# Mutating a minibinder against UPF0248 protein PH1212.1

The site on UPF0248 protein PH1212.1 posed a problem of mixed chemistry. Lysines and glutamates lay among aromatic and aliphatic residues, across both helices and loops, so a binder had to cover nonpolar surface while leaving charged groups either paired or wet.

Target sequence: MRKGTVKEVLAKIKYDPRENENDYYLIIEHRGDYGNVKKIPVNLIELGHGYFFVGETQIPYHRILKVVRKDGRVIWESRKIRK

Starting minibinder, 63 residues: MSPTARMVDAIFALADENGASLALLKRMLATFFTQFAEGPPSEREQRELLAQFRRMIEAEKAQ

Structure prediction before any mutation:
Amino acid sequence: MRKGTVKEVLAKIKYDPRENENDYYLIIEHRGDYGNVKKIPVNLIELGHGYFFVGETQIPYHRILKVVRKDGRVIWESRKIRK
Amino acid sequence: MSPTARMVDAIFALADENGASLALLKRMLATFFTQFAEGPPSEREQRELLAQFRRMIEAEKAQ
Repeated sequence: MRKGTVKEVLAKIKYDPRENENDYYLIIEHRGDYGNVKKIPVNLIELGHGYFFVGETQIPYHRILKVVRKDGRVIWESRKIRK
Repeated sequence: MSPTARMVDAIFALADENGASLALLKRMLATFFTQFAEGPPSEREQRELLAQFRRMIEAEKAQ
């Protein structure tokens, strides 16, 4: 399966009836440059047009570094974290 | 950009531009993924579905 945009991947996870959002989490860039990240379960987010929400906090999609299944499989990865 | 990625972005843009409720946005996305589970939409299918979604938003706003 070809990787899409992170918005497409997340929309599929949350809204495709064949998916279970509880199986996924995000790795998000936290303030700072060098691997300072935060893990957020996908079932805790809501999607907007230009950003997503965790509770009341708005976060731009470009902060997402990876989308990961709970079994550890990376299903989407930002190009900015390639080694 | 893949046809699926373009459709997802278009659905979000349509909902945002026209003030669709969150519930309607979720329904439109679920409809899209269900309808095209086996493959991406053709260009005609994309236009037809977006037109359908626009009508749904207009109907919601008329209430």

All structures and binding outcomes here came from computational prediction, and none was measured. At the start, binder helix 1 lay against target Lys7, Glu8 and the Leu47–His49 loop, while helix 2 met target Ala11, Lys12, Tyr15, Asp16 and Glu46. At each step, a script mutated the current lead, the best binder up to that point.

## Step 1: Asp16→Leu

Binder Asp16, in helix 1, rested against target His49. The Asp16→Leu variant showed better predicted binding and became the current lead. Leucine kept the same partner, and its nonpolar side chain probably covered the ring without the cost of stripping water from a carboxylate.

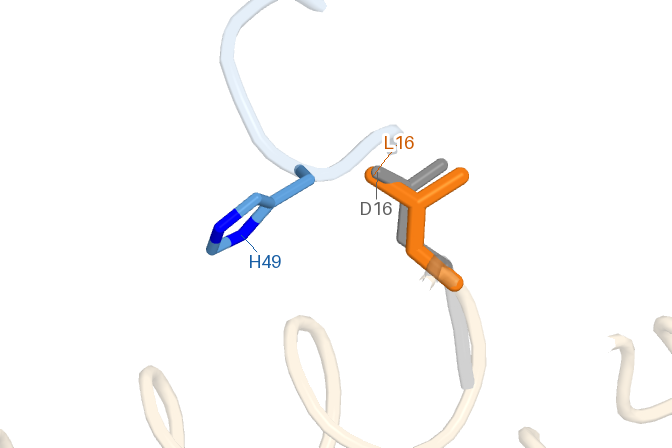
Asp16→Leu beside target His49, with the old side chain in gray, the new one in orange and the target in blue. Each close-up shows one of several predicted models, with close polar atoms joined by dashes; some don't hold up in repeat predictions, and the text doesn't count them.

## Step 2: Leu29→Met

In helix 2, binder Leu29 leaned on target Tyr15. Modelled binding with Leu29→Met held, and leucine stayed. Methionine met the same ring, apparently offering an equivalent hydrophobic surface.

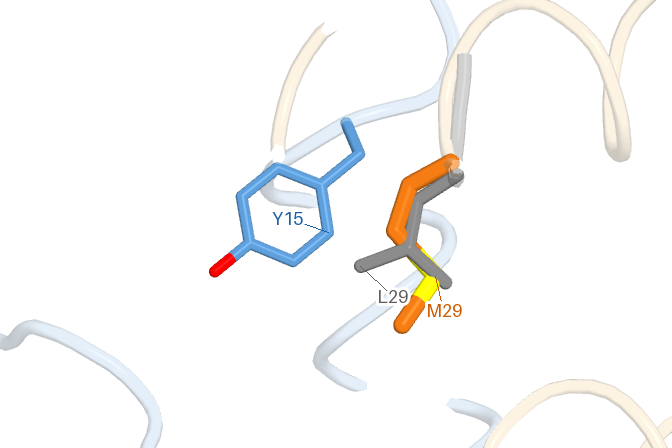
Leu29→Met next to target Tyr15.

## Step 3: Phe12→Tyr

Binder Phe12, in helix 1, nestled among target Lys7, Leu47, Gly48 and His49. Bottom line on Phe12→Tyr: far poorer predicted binding, so it was dropped. The variant could not be placed reliably on the target. The added hydroxyl may have lacked room or a hydrogen-bond partner.

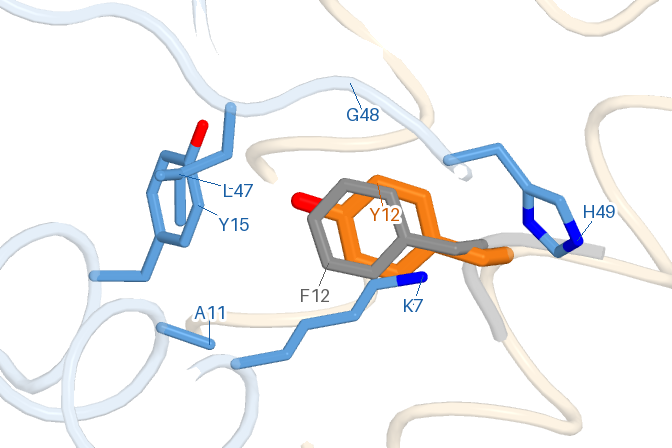
Phe12→Tyr among target Lys7, Ala11, Tyr15, Leu47, Gly48 and His49.

## Step 4: Phe12→Met

Methionine replaced the same binder ring, between target Lys7 and the Leu47–His49 loop. Per the model, Phe12→Met probably lowered affinity sharply, and phenylalanine remained. Methionine reached target Lys7, Leu47 and Gly48 but missed His49, suggesting that a flexible chain filled this space less well than a flat ring.

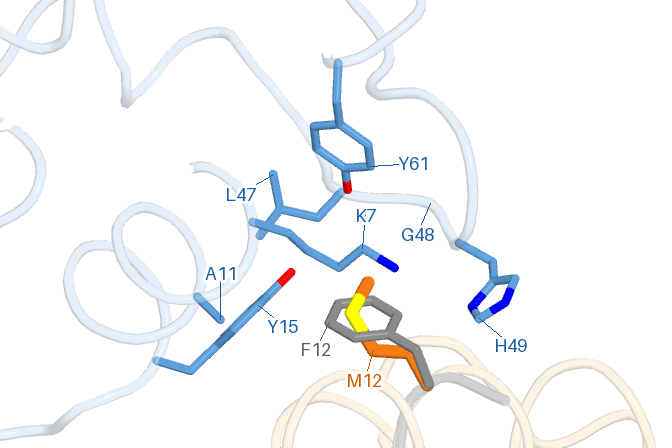
Phe12→Met with target Lys7, Ala11, Tyr15, the Leu47–His49 loop and Tyr61.

## Step 5: Ala13→Tyr

Binder Ala13, in helix 1, only grazed target His49. The Ala13→Tyr variant showed poorer computed binding and was discarded. Tyrosine made equally marginal contact, so the contacts did not explain the loss.

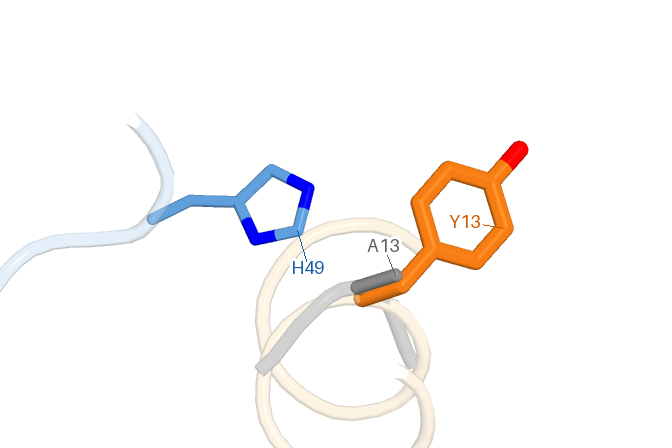
Ala13→Tyr near target His49.

## Step 6: Thr4→Met

Early in helix 1, binder Thr4 lay against target Glu8. Predicted binding with Thr4→Met improved, and the mutation joined the current lead. Methionine touched the same glutamate, perhaps covering its methylene groups better than the short, polar threonine had.

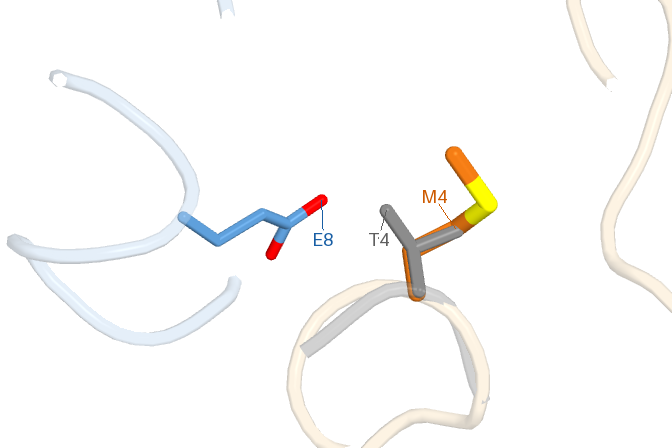
Thr4→Met beside target Glu8.

## Step 7: Ala5→Ser and Leu25→Lys

Binder Ala5, in helix 1, touched target Glu8, while Leu25, in helix 2, had no consistent target partner. Bottom line on the pair: improved binding in the model, and both were carried forward.

Ser5 still rested on target Glu8, now hydrogen-bonding to it through side chain and backbone, and also bonded to the backbone of target Thr5. Lys25 hydrogen-bonded to the backbone of target Leu47. Elsewhere, binder Phe12 gained contact with target Ala11, and binder Met4 eased away from target Glu8. The new hydrogen bonds plausibly anchored both helices, though neither mutation could be credited separately.

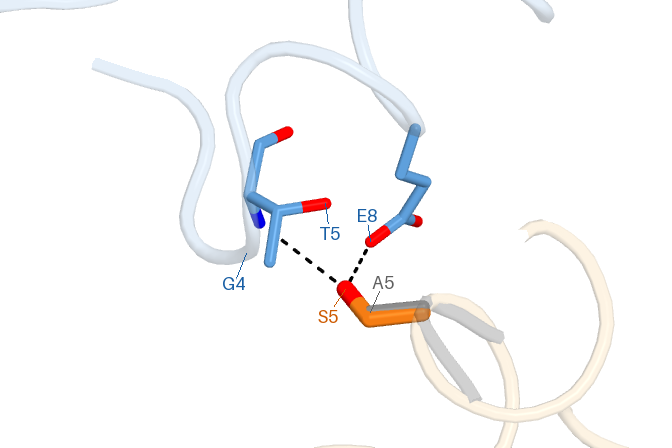
Ala5→Ser with target Gly4, Thr5 and Glu8.

## Step 8: Ala13→Leu

Binder Ala13 now sat against target His49. Per the model, Ala13→Leu probably did not alter affinity, so it was not adopted. Leucine met the same histidine, and its extra carbons seemed to add little.

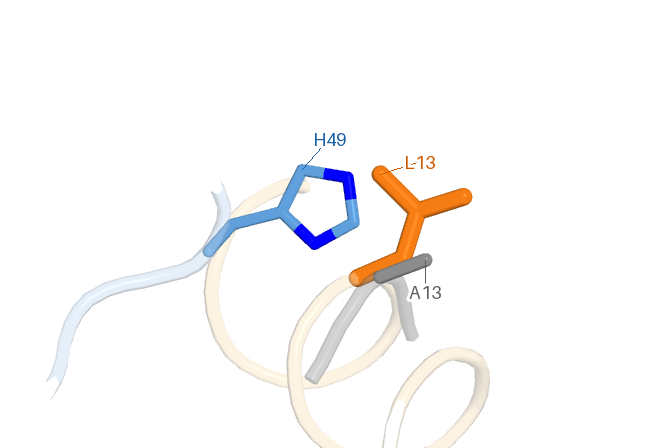
Ala13→Leu beside target His49.

## Step 9: Met4→Tyr and Thr34→Asp

Binder Met4 brushed target Glu8, and Thr34, in helix 2, skimmed target Pro17 and Arg18. The double variant showed far poorer predicted binding and was rejected. Yet Tyr4 settled on target Glu8, Asp34 formed a salt bridge with target Arg18, and binder Val8 reached target Ala11. These gains left the decline unexplained, and either mutation could have caused it.

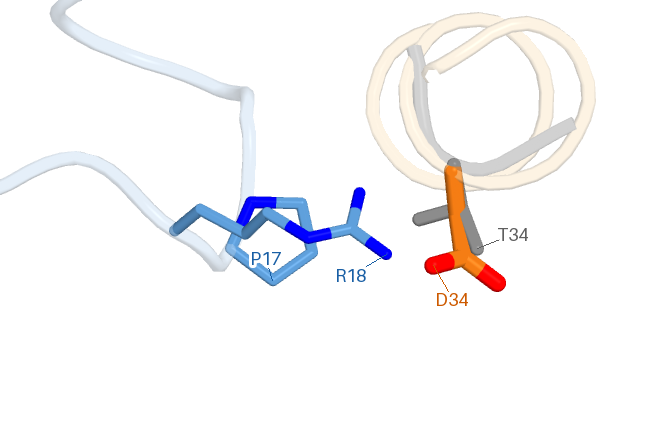
Thr34→Asp near target Pro17 and Arg18.

## Step 10: Ala13→Val

Valine replaced binder Ala13, whose methyl group adjoined target His49. Computed binding with Ala13→Val held, leaving the current lead unchanged. Valine kept that contact, while binder Phe12 lost touch with target Ala11 and His49 at no evident net cost.

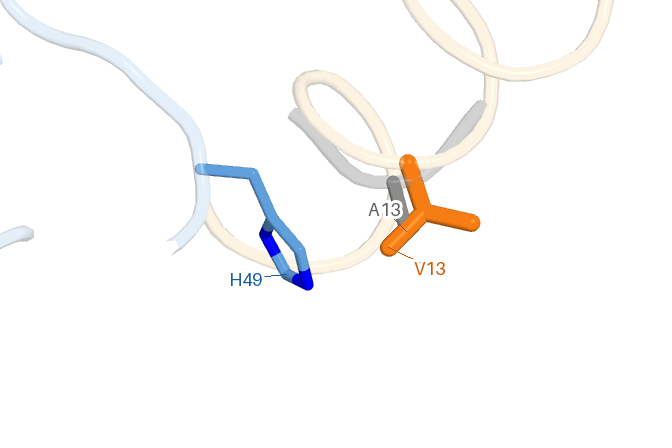
Ala13→Val next to target His49.

## Step 11: Ala13→His

Binder Ala13, still against target His49, was changed to histidine. Bottom line on Ala13→His: predicted binding essentially unaffected, and alanine stayed. The new ring scarcely reached target His49, suggesting that close contact from this position was dispensable.

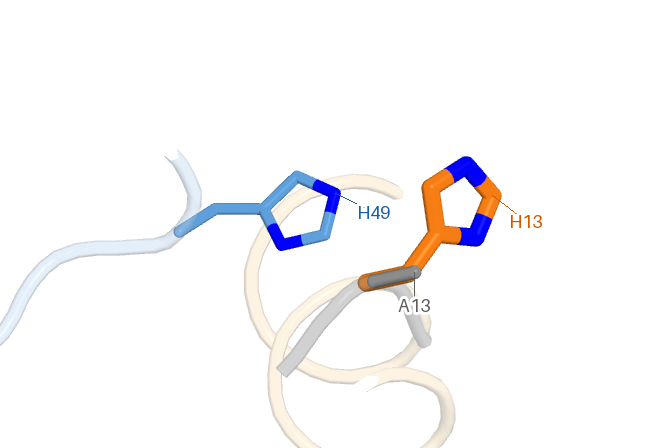
Ala13→His near target His49.

## Step 12: Phe33→Tyr

Binder Phe33, in helix 2, lay across target Ala11, Lys12 and Asp16, with a backbone hydrogen bond to target Arg18. Per the model, Phe33→Tyr probably lowered affinity, and it was set aside.

Tyrosine kept the ring contacts, added target Tyr15 and hydrogen-bonded to the backbone of target Lys12, but the Arg18 bond disappeared. Binder Phe12 also reached target Tyr15, while binder Ser5 lost its bond to target Thr5 and its backbone bond to target Glu8. Accommodating the hydroxyl may have shifted the binder at the expense of those anchors.

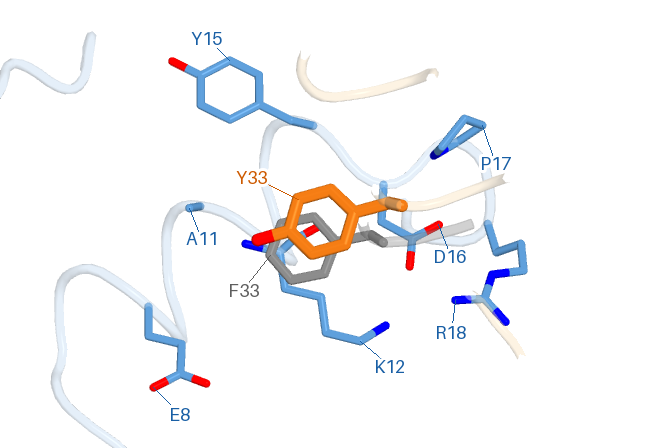
Phe33→Tyr among target Glu8, Ala11, Lys12 and Tyr15 through Arg18.

## Step 13: Ala30→Phe and Phe33→Gln

In binder helix 2, Ala30 touched target Pro17, while Phe33 covered target Ala11, Lys12 and Asp16. The double variant showed much poorer modelled binding and was dropped. No dependable bound arrangement emerged. Crowding at position 30, loss of the ring at 33, or both could have been responsible.

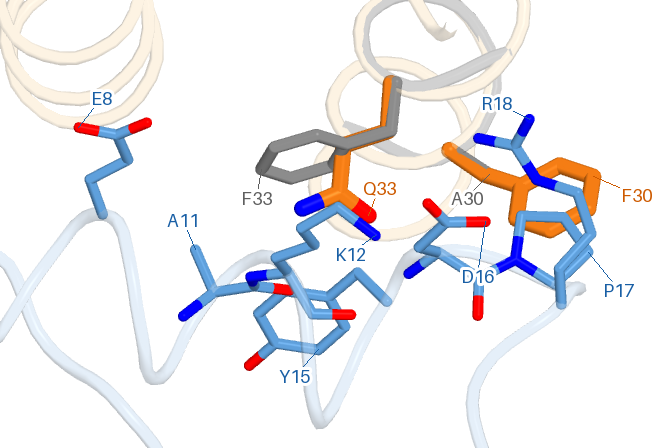
Phe33→Gln and Ala30→Phe, overlaid on the current lead's pose, with target Glu8, Ala11, Lys12 and Tyr15 through Arg18.

## Step 14: Met4→Arg and Asp9→Thr

In binder helix 1, Met4 lightly touched target Glu8, and Asp9 formed a salt bridge with target Lys7. Predicted binding with this pair worsened greatly, and neither was kept. Arg4 hardly engaged target Glu8, Thr9 only brushed target Lys7 and His49, and binder Ser5 lost its backbone bond to Glu8. The missing salt bridge was a plausible cause, but its effect was not isolated.

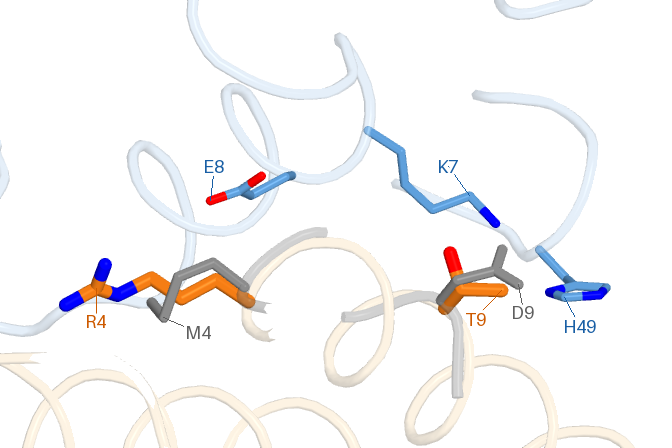
Asp9→Thr and Met4→Arg with target Lys7, Glu8 and His49.

## Step 15: Met4→Asn and Phe12→Val

Binder Met4 grazed target Glu8, while Phe12 spanned target Lys7, Ala11 and the Leu47–His49 loop. Bottom line on this pair: far poorer expected binding, so the current lead stood.

Asn4 stayed marginal, and Val12 reached only target Gly48. Binder Val8 gained target Ala11 and binder Lys25 formed a salt bridge with target Glu46, but binder Ser5 lost target Thr5. Valine probably underfilled the ring's space, consistent with earlier losses at position 12, although Asn4 may have contributed.

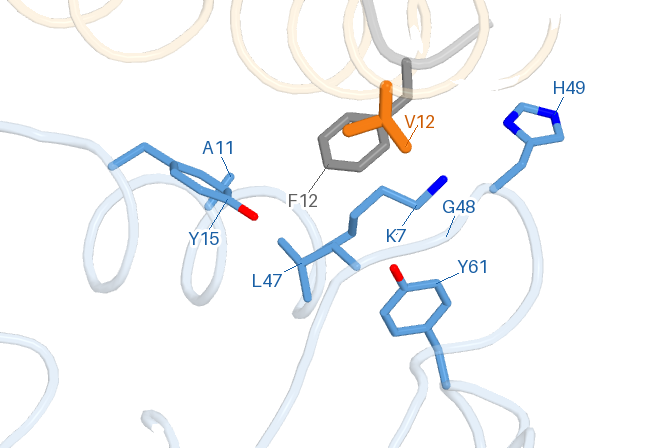
Phe12→Val with target Lys7, Ala11, Tyr15, the Leu47–His49 loop and Tyr61.

## Step 16: Leu29→Met and Ala37→Tyr

Binder Leu29 rested on target Tyr15, and Ala37, in the loop after helix 2, just reached target Arg18. Per the model, the pair probably lowered affinity, and it was discarded. Met29 kept its partner and Tyr37 lay against target Arg18, while binder Val8 and Phe12 gained target Ala11 and Tyr15, respectively. The contacts offered no explanation. Leu29→Met alone had been neutral in an earlier lead, which pointed tentatively to the tyrosine or the combination.

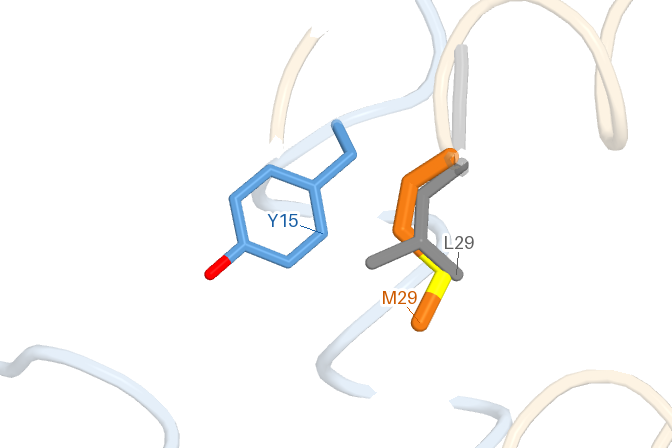
Leu29→Met beside target Tyr15.

## Step 17: Phe33→Gln

This time binder Phe33, lying over target Ala11, Lys12 and Asp16, was mutated alone. The Phe33→Gln variant showed far poorer predicted binding and was not retained. Its position on the target could not be established. Glutamine thus sufficed for a large loss without Ala30→Phe, probably because a polar amide could not replace the ring's broad nonpolar face.

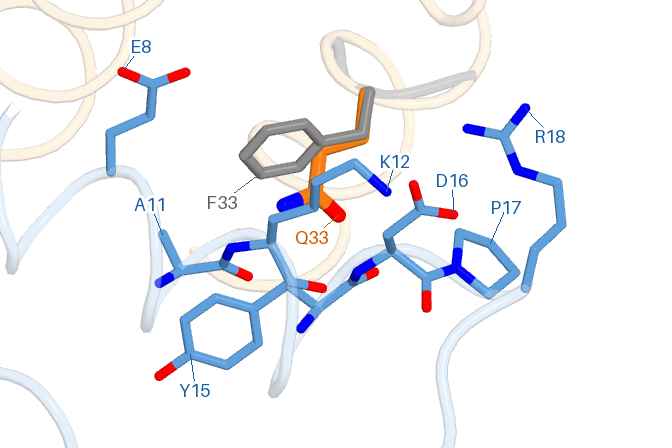
Phe33→Gln, overlaid on the current lead's pose, with target Glu8, Ala11, Lys12 and Tyr15 through Arg18.

## The design with Thr4→Met, Ala5→Ser, Asp16→Leu and Leu25→Lys

The lead from step 7 was the best overall, with a confidently modelled interface and far better predicted binding than the start.

Final sequence: MSPMSRMVDAIFALALENGASLALKKRMLATFFTQFAEGPPSEREQRELLAQFRRMIEAEKAQ

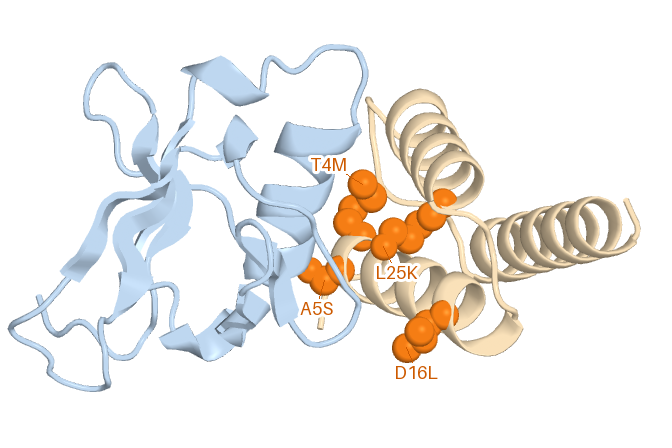
The final complex, with the target pale blue, the binder pale orange and side chains that differ from the start as orange spheres.

## What the predictions favored

The predictions favored phenylalanine at binder positions 12 and 33, the first between target Lys7 and the Leu47–His49 loop, the second over target Ala11, Lys12 and Asp16. Every replacement tried fared worse, even tyrosine.

Around those rings, they preferred nonpolar binder side chains at position 16 (leucine, against target His49) and position 4 (methionine, near target Glu8). Binder Ser5 and Lys25, both hydrogen-bonded to target backbone, were favored as a pair. Keeping binder Asp9 opposite target Lys7 looked prudent, although it was never mutated alone.

Binder position 29 accepted leucine or methionine against target Tyr15, and position 13 tolerated alanine, leucine, valine or histidine. The changes to avoid, by these predictions, were tyrosine at 13, the combinations containing Thr34→Asp or Ala37→Tyr despite their added contacts with target Arg18, and above all the replacement of either key phenylalanine.